Changing a nanobody against a four helix bundle protein

The target was a four helix bundle protein from Flavobacteriaceae, possibly a single domain of it: MDYKKLDAWKHGFELVSLIYDETKSYPSEEIYGLVSQMRRSAVSIVSNIAEGSSRNSFKDYYRFIEIAYGSTVELETQVLISIRLGYLKSDSILEEITQLKKLLNGLKRYLKTKF

The starting nanobody, numbered sequentially along its chain, was: DVQLVESGGGLVQPGGSLRLSCAASGRTVSDYSMGWFRQAPGKAREFVVAIRYNGKTDDAVSLEGRFTISRDNAKNTVYLQINSLRPEDTAVYYCASTTAFLERHLRNPEKYSYWGQGTLVTVSS

All structures and effects described here came from computation, and none was measured in an experiment.

The first candidate was Y53V + S113D. The binder's Tyr53, in CDR2, had hydrogen-bonded to target Glu96 and packed against Glu96 and Gln99, while Ser113 in CDR3 had hydrogen-bonded to target Lys10. The candidate ranked higher and became the parent for further changes. Val53 only grazed Gln99, but Asp113 formed a salt bridge with Lys10, and binder Asn54 gained packing against target Glu95. The charge pairing may have outweighed the lost tyrosine contacts, though neither change was tested alone.

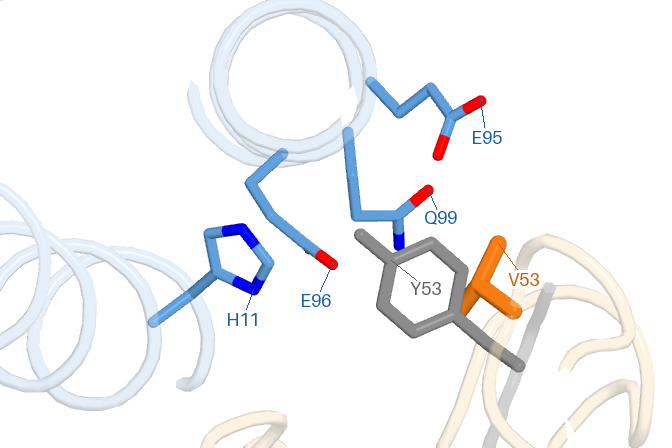
Y53V near target Glu95, Glu96 and Gln99, with the old side chain in gray, the new one in orange and target residues in blue. The close-ups each come from a single predicted structure, whose polar contacts are dashed; a bond that most other predictions lack is treated as absent in the text.

V53Y + T99H + F101R restored the tyrosine and altered CDR3. Thr99 had packed against target Asp7 and Lys10. Phe101 had lain against target His11, Glu14, Leu15, Leu18 and Glu96, with its backbone hydrogen-bonded to Glu14. The combination was predicted to be severely damaging, and the model could not place the binder reliably. Arginine was probably a poor substitute for a ring resting on leucines, and histidine may have crowded position 99.

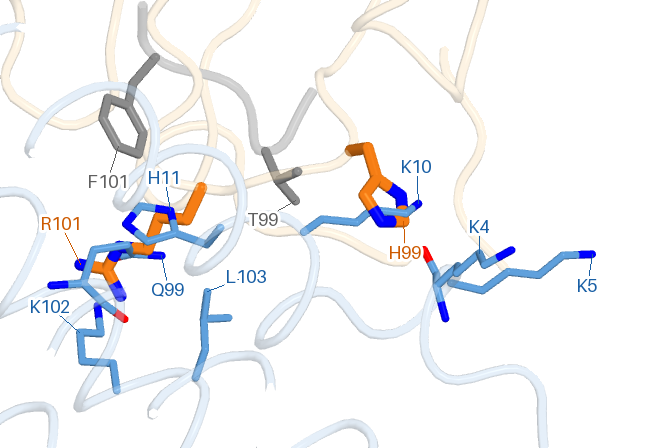
F101R and T99H overlaid on the parent's pose, with target residues including Lys10, His11 and Gln99.

In Y32W + T99G + L102V + D113S, the changes reached CDR1, where Tyr32 had packed against and hydrogen-bonded to target Asp7. Leu102 in CDR3 had touched target Glu14, Ser17 and Leu18 and made a backbone hydrogen bond to Glu14, while Thr99 and Asp113 had both met Lys10. This candidate ranked far lower, with no dependable binding geometry. Shortening several contacting side chains at once plausibly left too little to hold CDR3 against the helix.

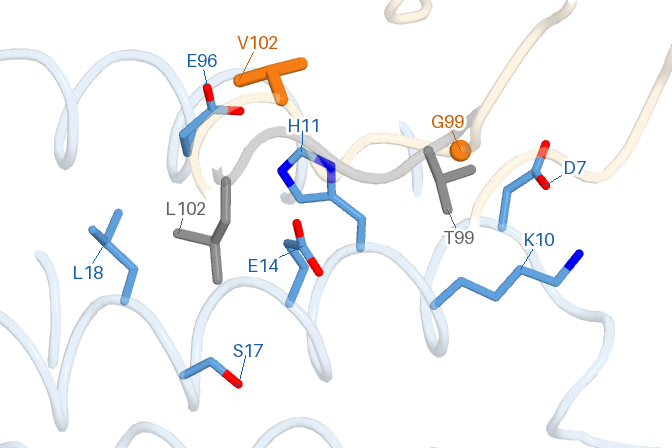
L102V and T99G superimposed on the parent's pose, near target Asp7, Lys10, Glu14 and Leu18.

R27S + Y32V changed both CDR1 residues that met target Asp7. Arg27 had formed a salt bridge with it, while also lying near the like charge of target Lys10, and Tyr32 had supplied a hydrogen bond. The result was greatly inferior by the score, and its placement was uncertain. Serine has no charge and valine no hydroxyl, so the loop had probably lost its hold on Asp7.

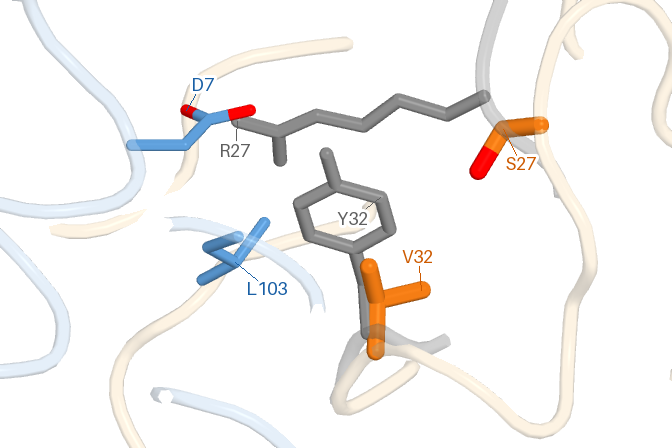
Y32V and R27S with target Asp7 and Leu103.

V53Y + F101P + L102F replaced the valine that grazed target Gln99, along with the adjacent CDR3 residues that covered target Glu14 and Leu18. It was computed to be highly unfavorable, and no trustworthy complex emerged. Proline lacks both an aromatic ring and a backbone NH, so it may have disrupted the packing and the main-chain bonding at Glu14 together.

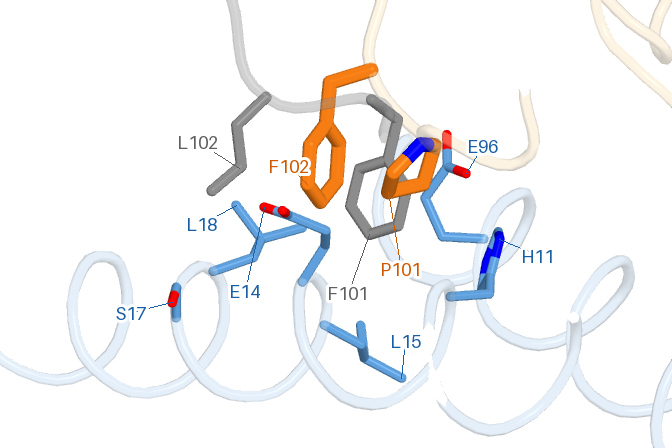
F101P and L102F beside target His11, Glu14, Leu15 and Leu18.

T99G + R104Y altered Thr99, which lay against target Asp7 and Lys10, and CDR3's Arg104, which formed a salt bridge with target Asp21. The candidate fell far below the parent in rank and could not be positioned with confidence. Tyrosine cannot supply a positive partner for Asp21, and glycine removes packing while making a loop more flexible. Either could have contributed.

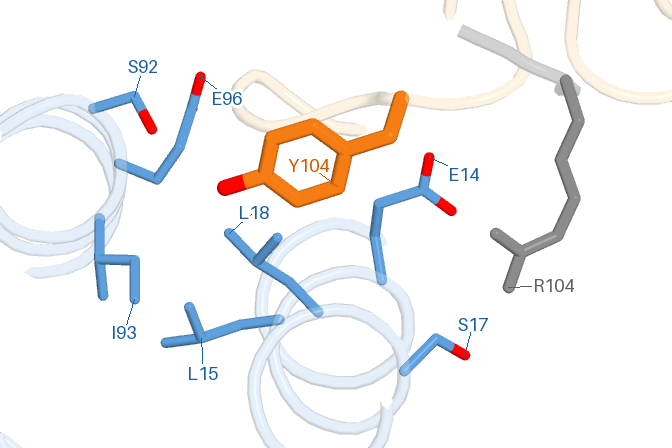
R104Y laid onto the parent's pose, near target Glu14, Ser17 and Leu18.

Next came Y32W + F101V + R104K, at residues that had contacted target Asp7, the patch around Leu15 and Leu18, and Asp21, respectively. The prediction was one of heavy damage, with the binding mode left unresolved. Valine stayed hydrophobic and lysine stayed positive, but both are shorter than the residues they replaced, which suggested that reach mattered as well as chemical class. The bulkier tryptophan may also have played a part.

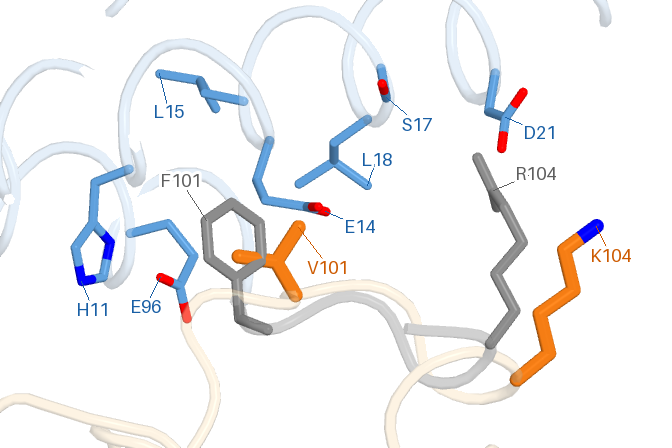
F101V and R104K with target His11, Glu14, Leu15, Leu18 and Asp21.

R52K + T99V + A100I involved Arg52 in CDR2, which had no persistent target contact, Thr99, which packed against target Asp7 and Lys10, and Ala100, which only brushed target Glu14. The modelled interface improved, and this became the parent. Val99 kept the threonine's packing and added target His11 and Leu103, while Ile100 packed against Glu14. Lys52 made no lasting contact, and Tyr32 lost its packing on Asp7. The likely gain was a closer nonpolar fit, since even charged target residues have carbon stems to pack against.

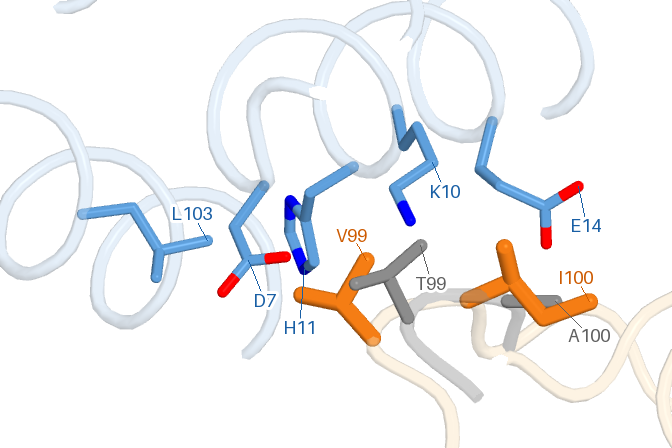
T99V and A100I among target Asp7, Lys10, His11, Glu14 and Leu103.

In R27K + V29I + Y32L + D58V, Arg27 and Tyr32 had been bonded to target Asp7, whereas Val29 in CDR1 and Asp58 in CDR2 had no regular contact with the target. The set was predicted to be advantageous and was carried forward as the parent. Lys27 preserved the salt bridge, but Ile29, Leu32 and Val58 made no steady contacts. Binder Val53 now packed against target Gln99, and binder Asp31 lost its backbone hydrogen bond to that residue. These contacts did not clearly explain the gain, although they showed that Tyr32 was dispensable in this setting.

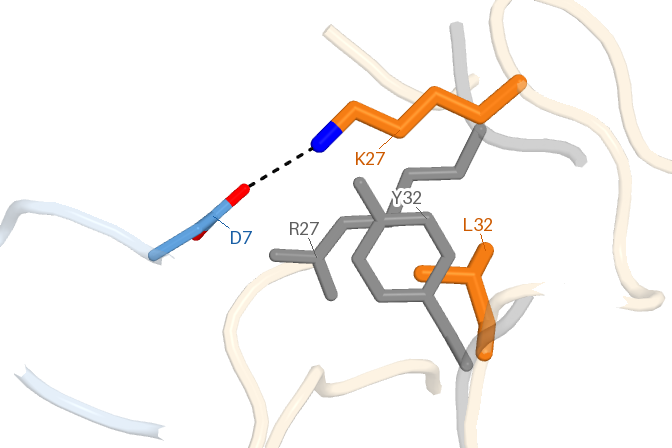
R27K and Y32L with target Asp7.

K27R + V99T + I100L + N108S acted on Lys27 and Val99, both at target Asp7, and on Ile100 at target Glu14. Val99 had also made a backbone hydrogen bond to target His11, while Asn108 in CDR3 had no stable contact. The modelled interface deteriorated sharply. Arg27 kept the salt bridge, Leu100 still packed on Glu14 and Ser108 stayed uninvolved, but Thr99 only skimmed Asp7, Lys10 and His11. Binder Val53 and His105 lost their packing on target Gln99 and Glu14, respectively. This looser fit was consistent with valine suiting position 99 better than its polar look-alike, threonine.

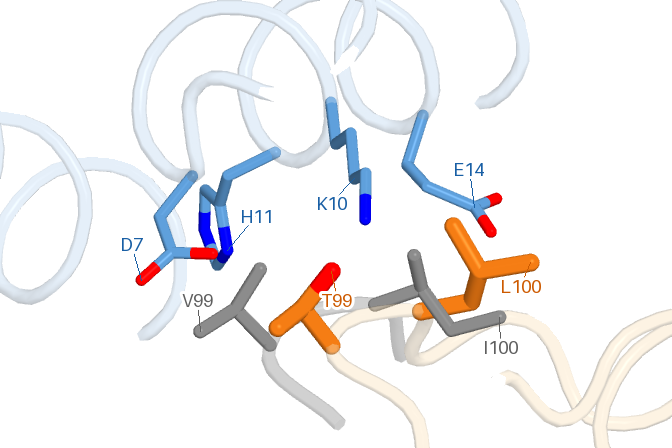
V99T and I100L beside target Asp7, Lys10, His11 and Glu14.

D31L + F101D changed CDR1's Asp31, which in this parent formed a salt bridge with target Lys102, and the broadly packed Phe101. It ranked much lower, without a credible docked structure. Leucine cannot pair with a lysine's charge, and aspartate at 101 would have put a negative group beside target leucines and between Glu14 and Glu96, where repulsion was likely.

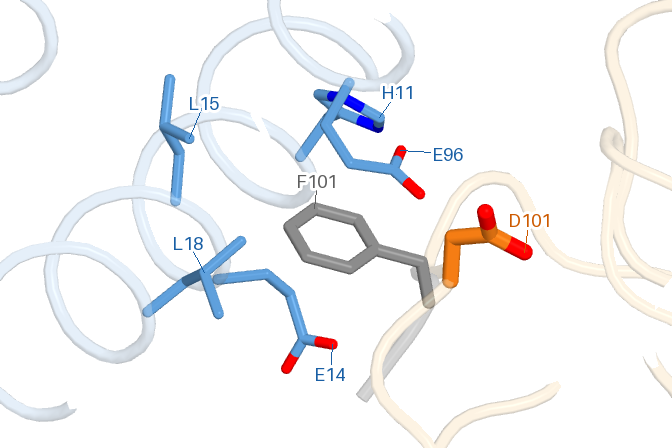
F101D overlaid on the parent's pose, among target His11, Glu14, Leu15, Leu18 and Glu96.

With D31E + V99Y + L102G, the affected contacts were Asp31 to target Lys102, Val99 to target Asp7 and His11, and Leu102 to target Glu14. The changes were computed to be strongly unfavorable, and the binder's position became doubtful. Glutamate retained the charge, so the likelier causes were an oversized ring at 99 and the loss of the side chain at 102.

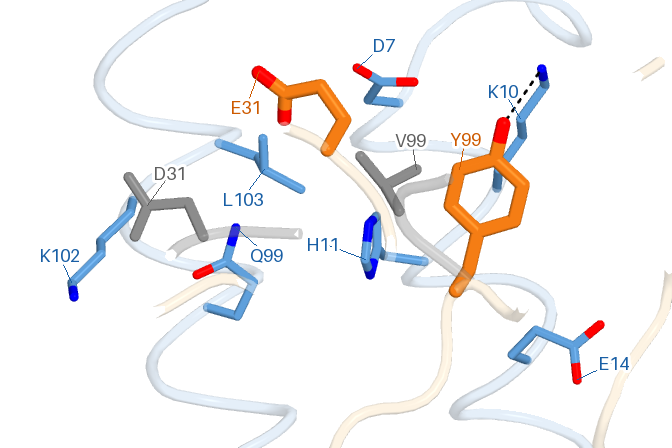
V99Y and D31E with target residues including Asp7, His11 and Lys102.

I100Y + L102V + D113S replaced Ile100 and Leu102, both packed against target Glu14, and Asp113, which paired with target Lys10 but also lay near the negative Asp7. By the score it was far inferior, and the model settled on no reliable arrangement. Serine at 113 had been compatible with a defined complex in the starting design, so altered shapes around Glu14 probably added to the cost of losing the salt bridge.

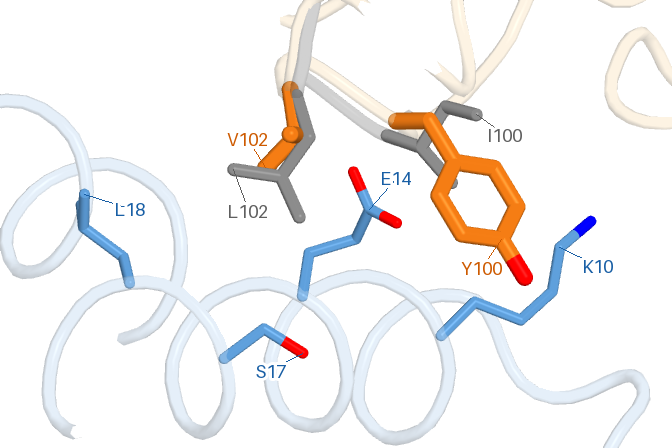
L102V and I100Y superimposed on the parent's pose, near target Lys10, Glu14, Ser17 and Leu18.

K52R + F101L + L102Q + D113G changed Lys52, by now in slight contact with target Glu96, together with Phe101 and Leu102 over target Glu14 and Asp113 at target Lys10. It was predicted to be very damaging, leaving the complex poorly defined. Leucine may have covered less surface than the phenyl ring, but a polar residue at 102 and the missing charge at 113 were also plausible causes.

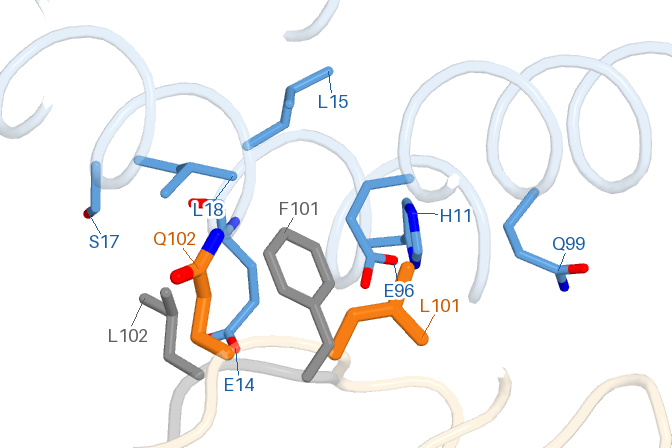
F101L and L102Q laid onto the parent's pose, with target His11, Glu14, Leu15, Leu18 and Glu96.

V53P + R104N + D113N altered the residue packed on target Gln99 and those forming salt bridges with target Asp21 and Lys10. A large deterioration of the modelled interface followed. Pro53 and Asn104 made no sustained contact, Asn113 only brushed Lys10, and binder Phe101 lost its backbone hydrogen bond to target Glu14. Neutral amides apparently could not replace the charges that held CDR3 at either end of its contact with the helix.

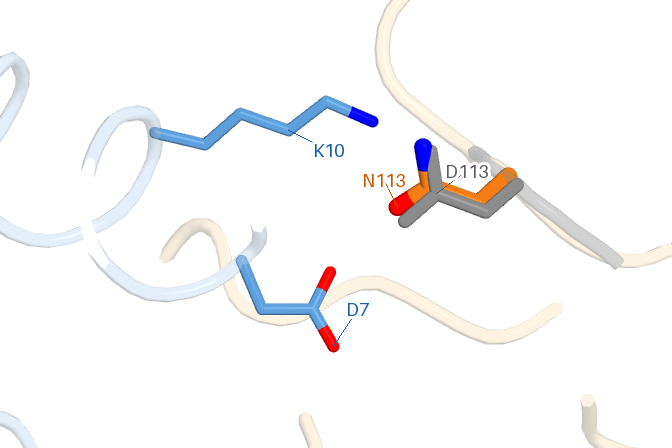
D113N with target Asp7 and Lys10.

I100D + L102M + D113T again addressed the residues packed against target Glu14 and the partner of target Lys10. Its rank was far lower, and its orientation on the target was uncertain. Asp100 would probably have been repelled by Glu14, and threonine could not maintain the salt bridge. The effect of methionine could not be separated from these.

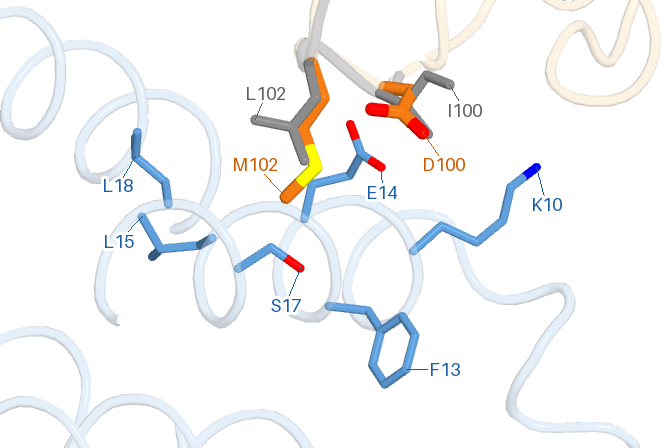
L102M and I100D overlaid on the parent's pose, near target Lys10, Glu14, Ser17 and Leu18.

N54R + F101W + R104M + D113E changed Asn54, hydrogen-bonded to target Glu95, as well as Phe101 on the leucine patch and the partners of target Asp21 and Lys10. The outcome was computed to be deeply unfavorable, with no convincing placement. Tryptophan may have been too large and methionine lacked the charge for Asp21, but the longer residues at 54 and 113 could also have disturbed the fit.

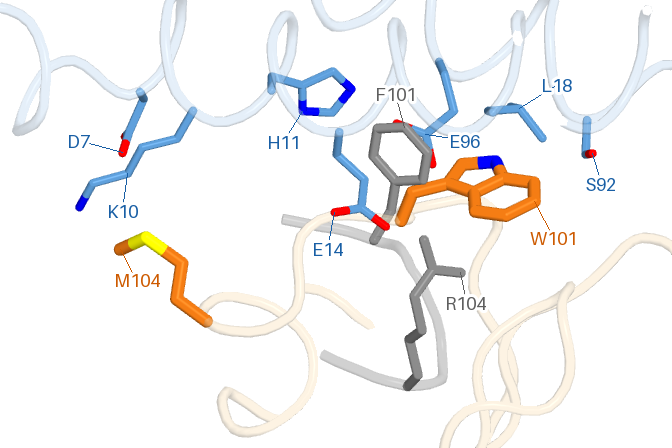
F101W and R104M with target residues including His11, Glu14, Leu18 and Glu96.

The best design overall was the parent produced by R27K + V29I + Y32L + D58V, which also carried Y53V + S113D and R52K + T99V + A100I. It ranked far higher than the starting nanobody, and its interface was predicted with moderate confidence.

Its sequence was: DVQLVESGGGLVQPGGSLRLSCAASGKTISDLSMGWFRQAPGKAREFVVAIKVNGKTVDAVSLEGRFTISRDNAKNTVYLQINSLRPEDTAVYYCASTVIFLERHLRNPEKYDYWGQGTLVTVSS

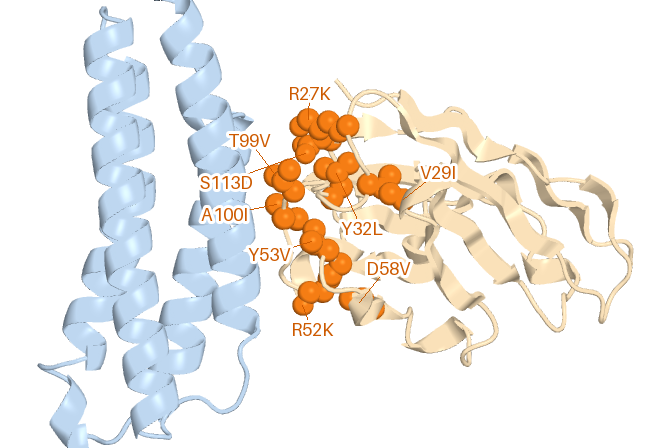
The whole final complex, with the target in pale blue, the binder in pale orange and side chains that differ from the start as orange spheres.

The predictions favored a nonpolar CDR3 segment laid along the target helix around Glu14. That meant a compact valine at binder position 99 against Asp7, isoleucine at 100 and leucine at 102 against Glu14, and phenylalanine at 101 across His11, Leu15, Leu18 and Glu96. The backbone of 101 and 102, together with binder His105, supplied hydrogen bonds to Glu14. Around this center, the favored designs matched the target's charges, with lysine or arginine at 27 for Asp7, arginine at 104 for Asp21, aspartate at 113 for Lys10 and aspartate at 31 for Lys102. In CDR2, Val53 and Asn54 met target Gln99 and Glu95.

The predictions argued against glycine or rings at 99, a negative charge at 100 or 101, and neutralizing the salt bridges. Every candidate that replaced Phe101, Leu102 or Arg104 ranked far lower, even with a similar residue. Because changes always came in groups, these preferences were inferences from combinations, and no single position was tested alone.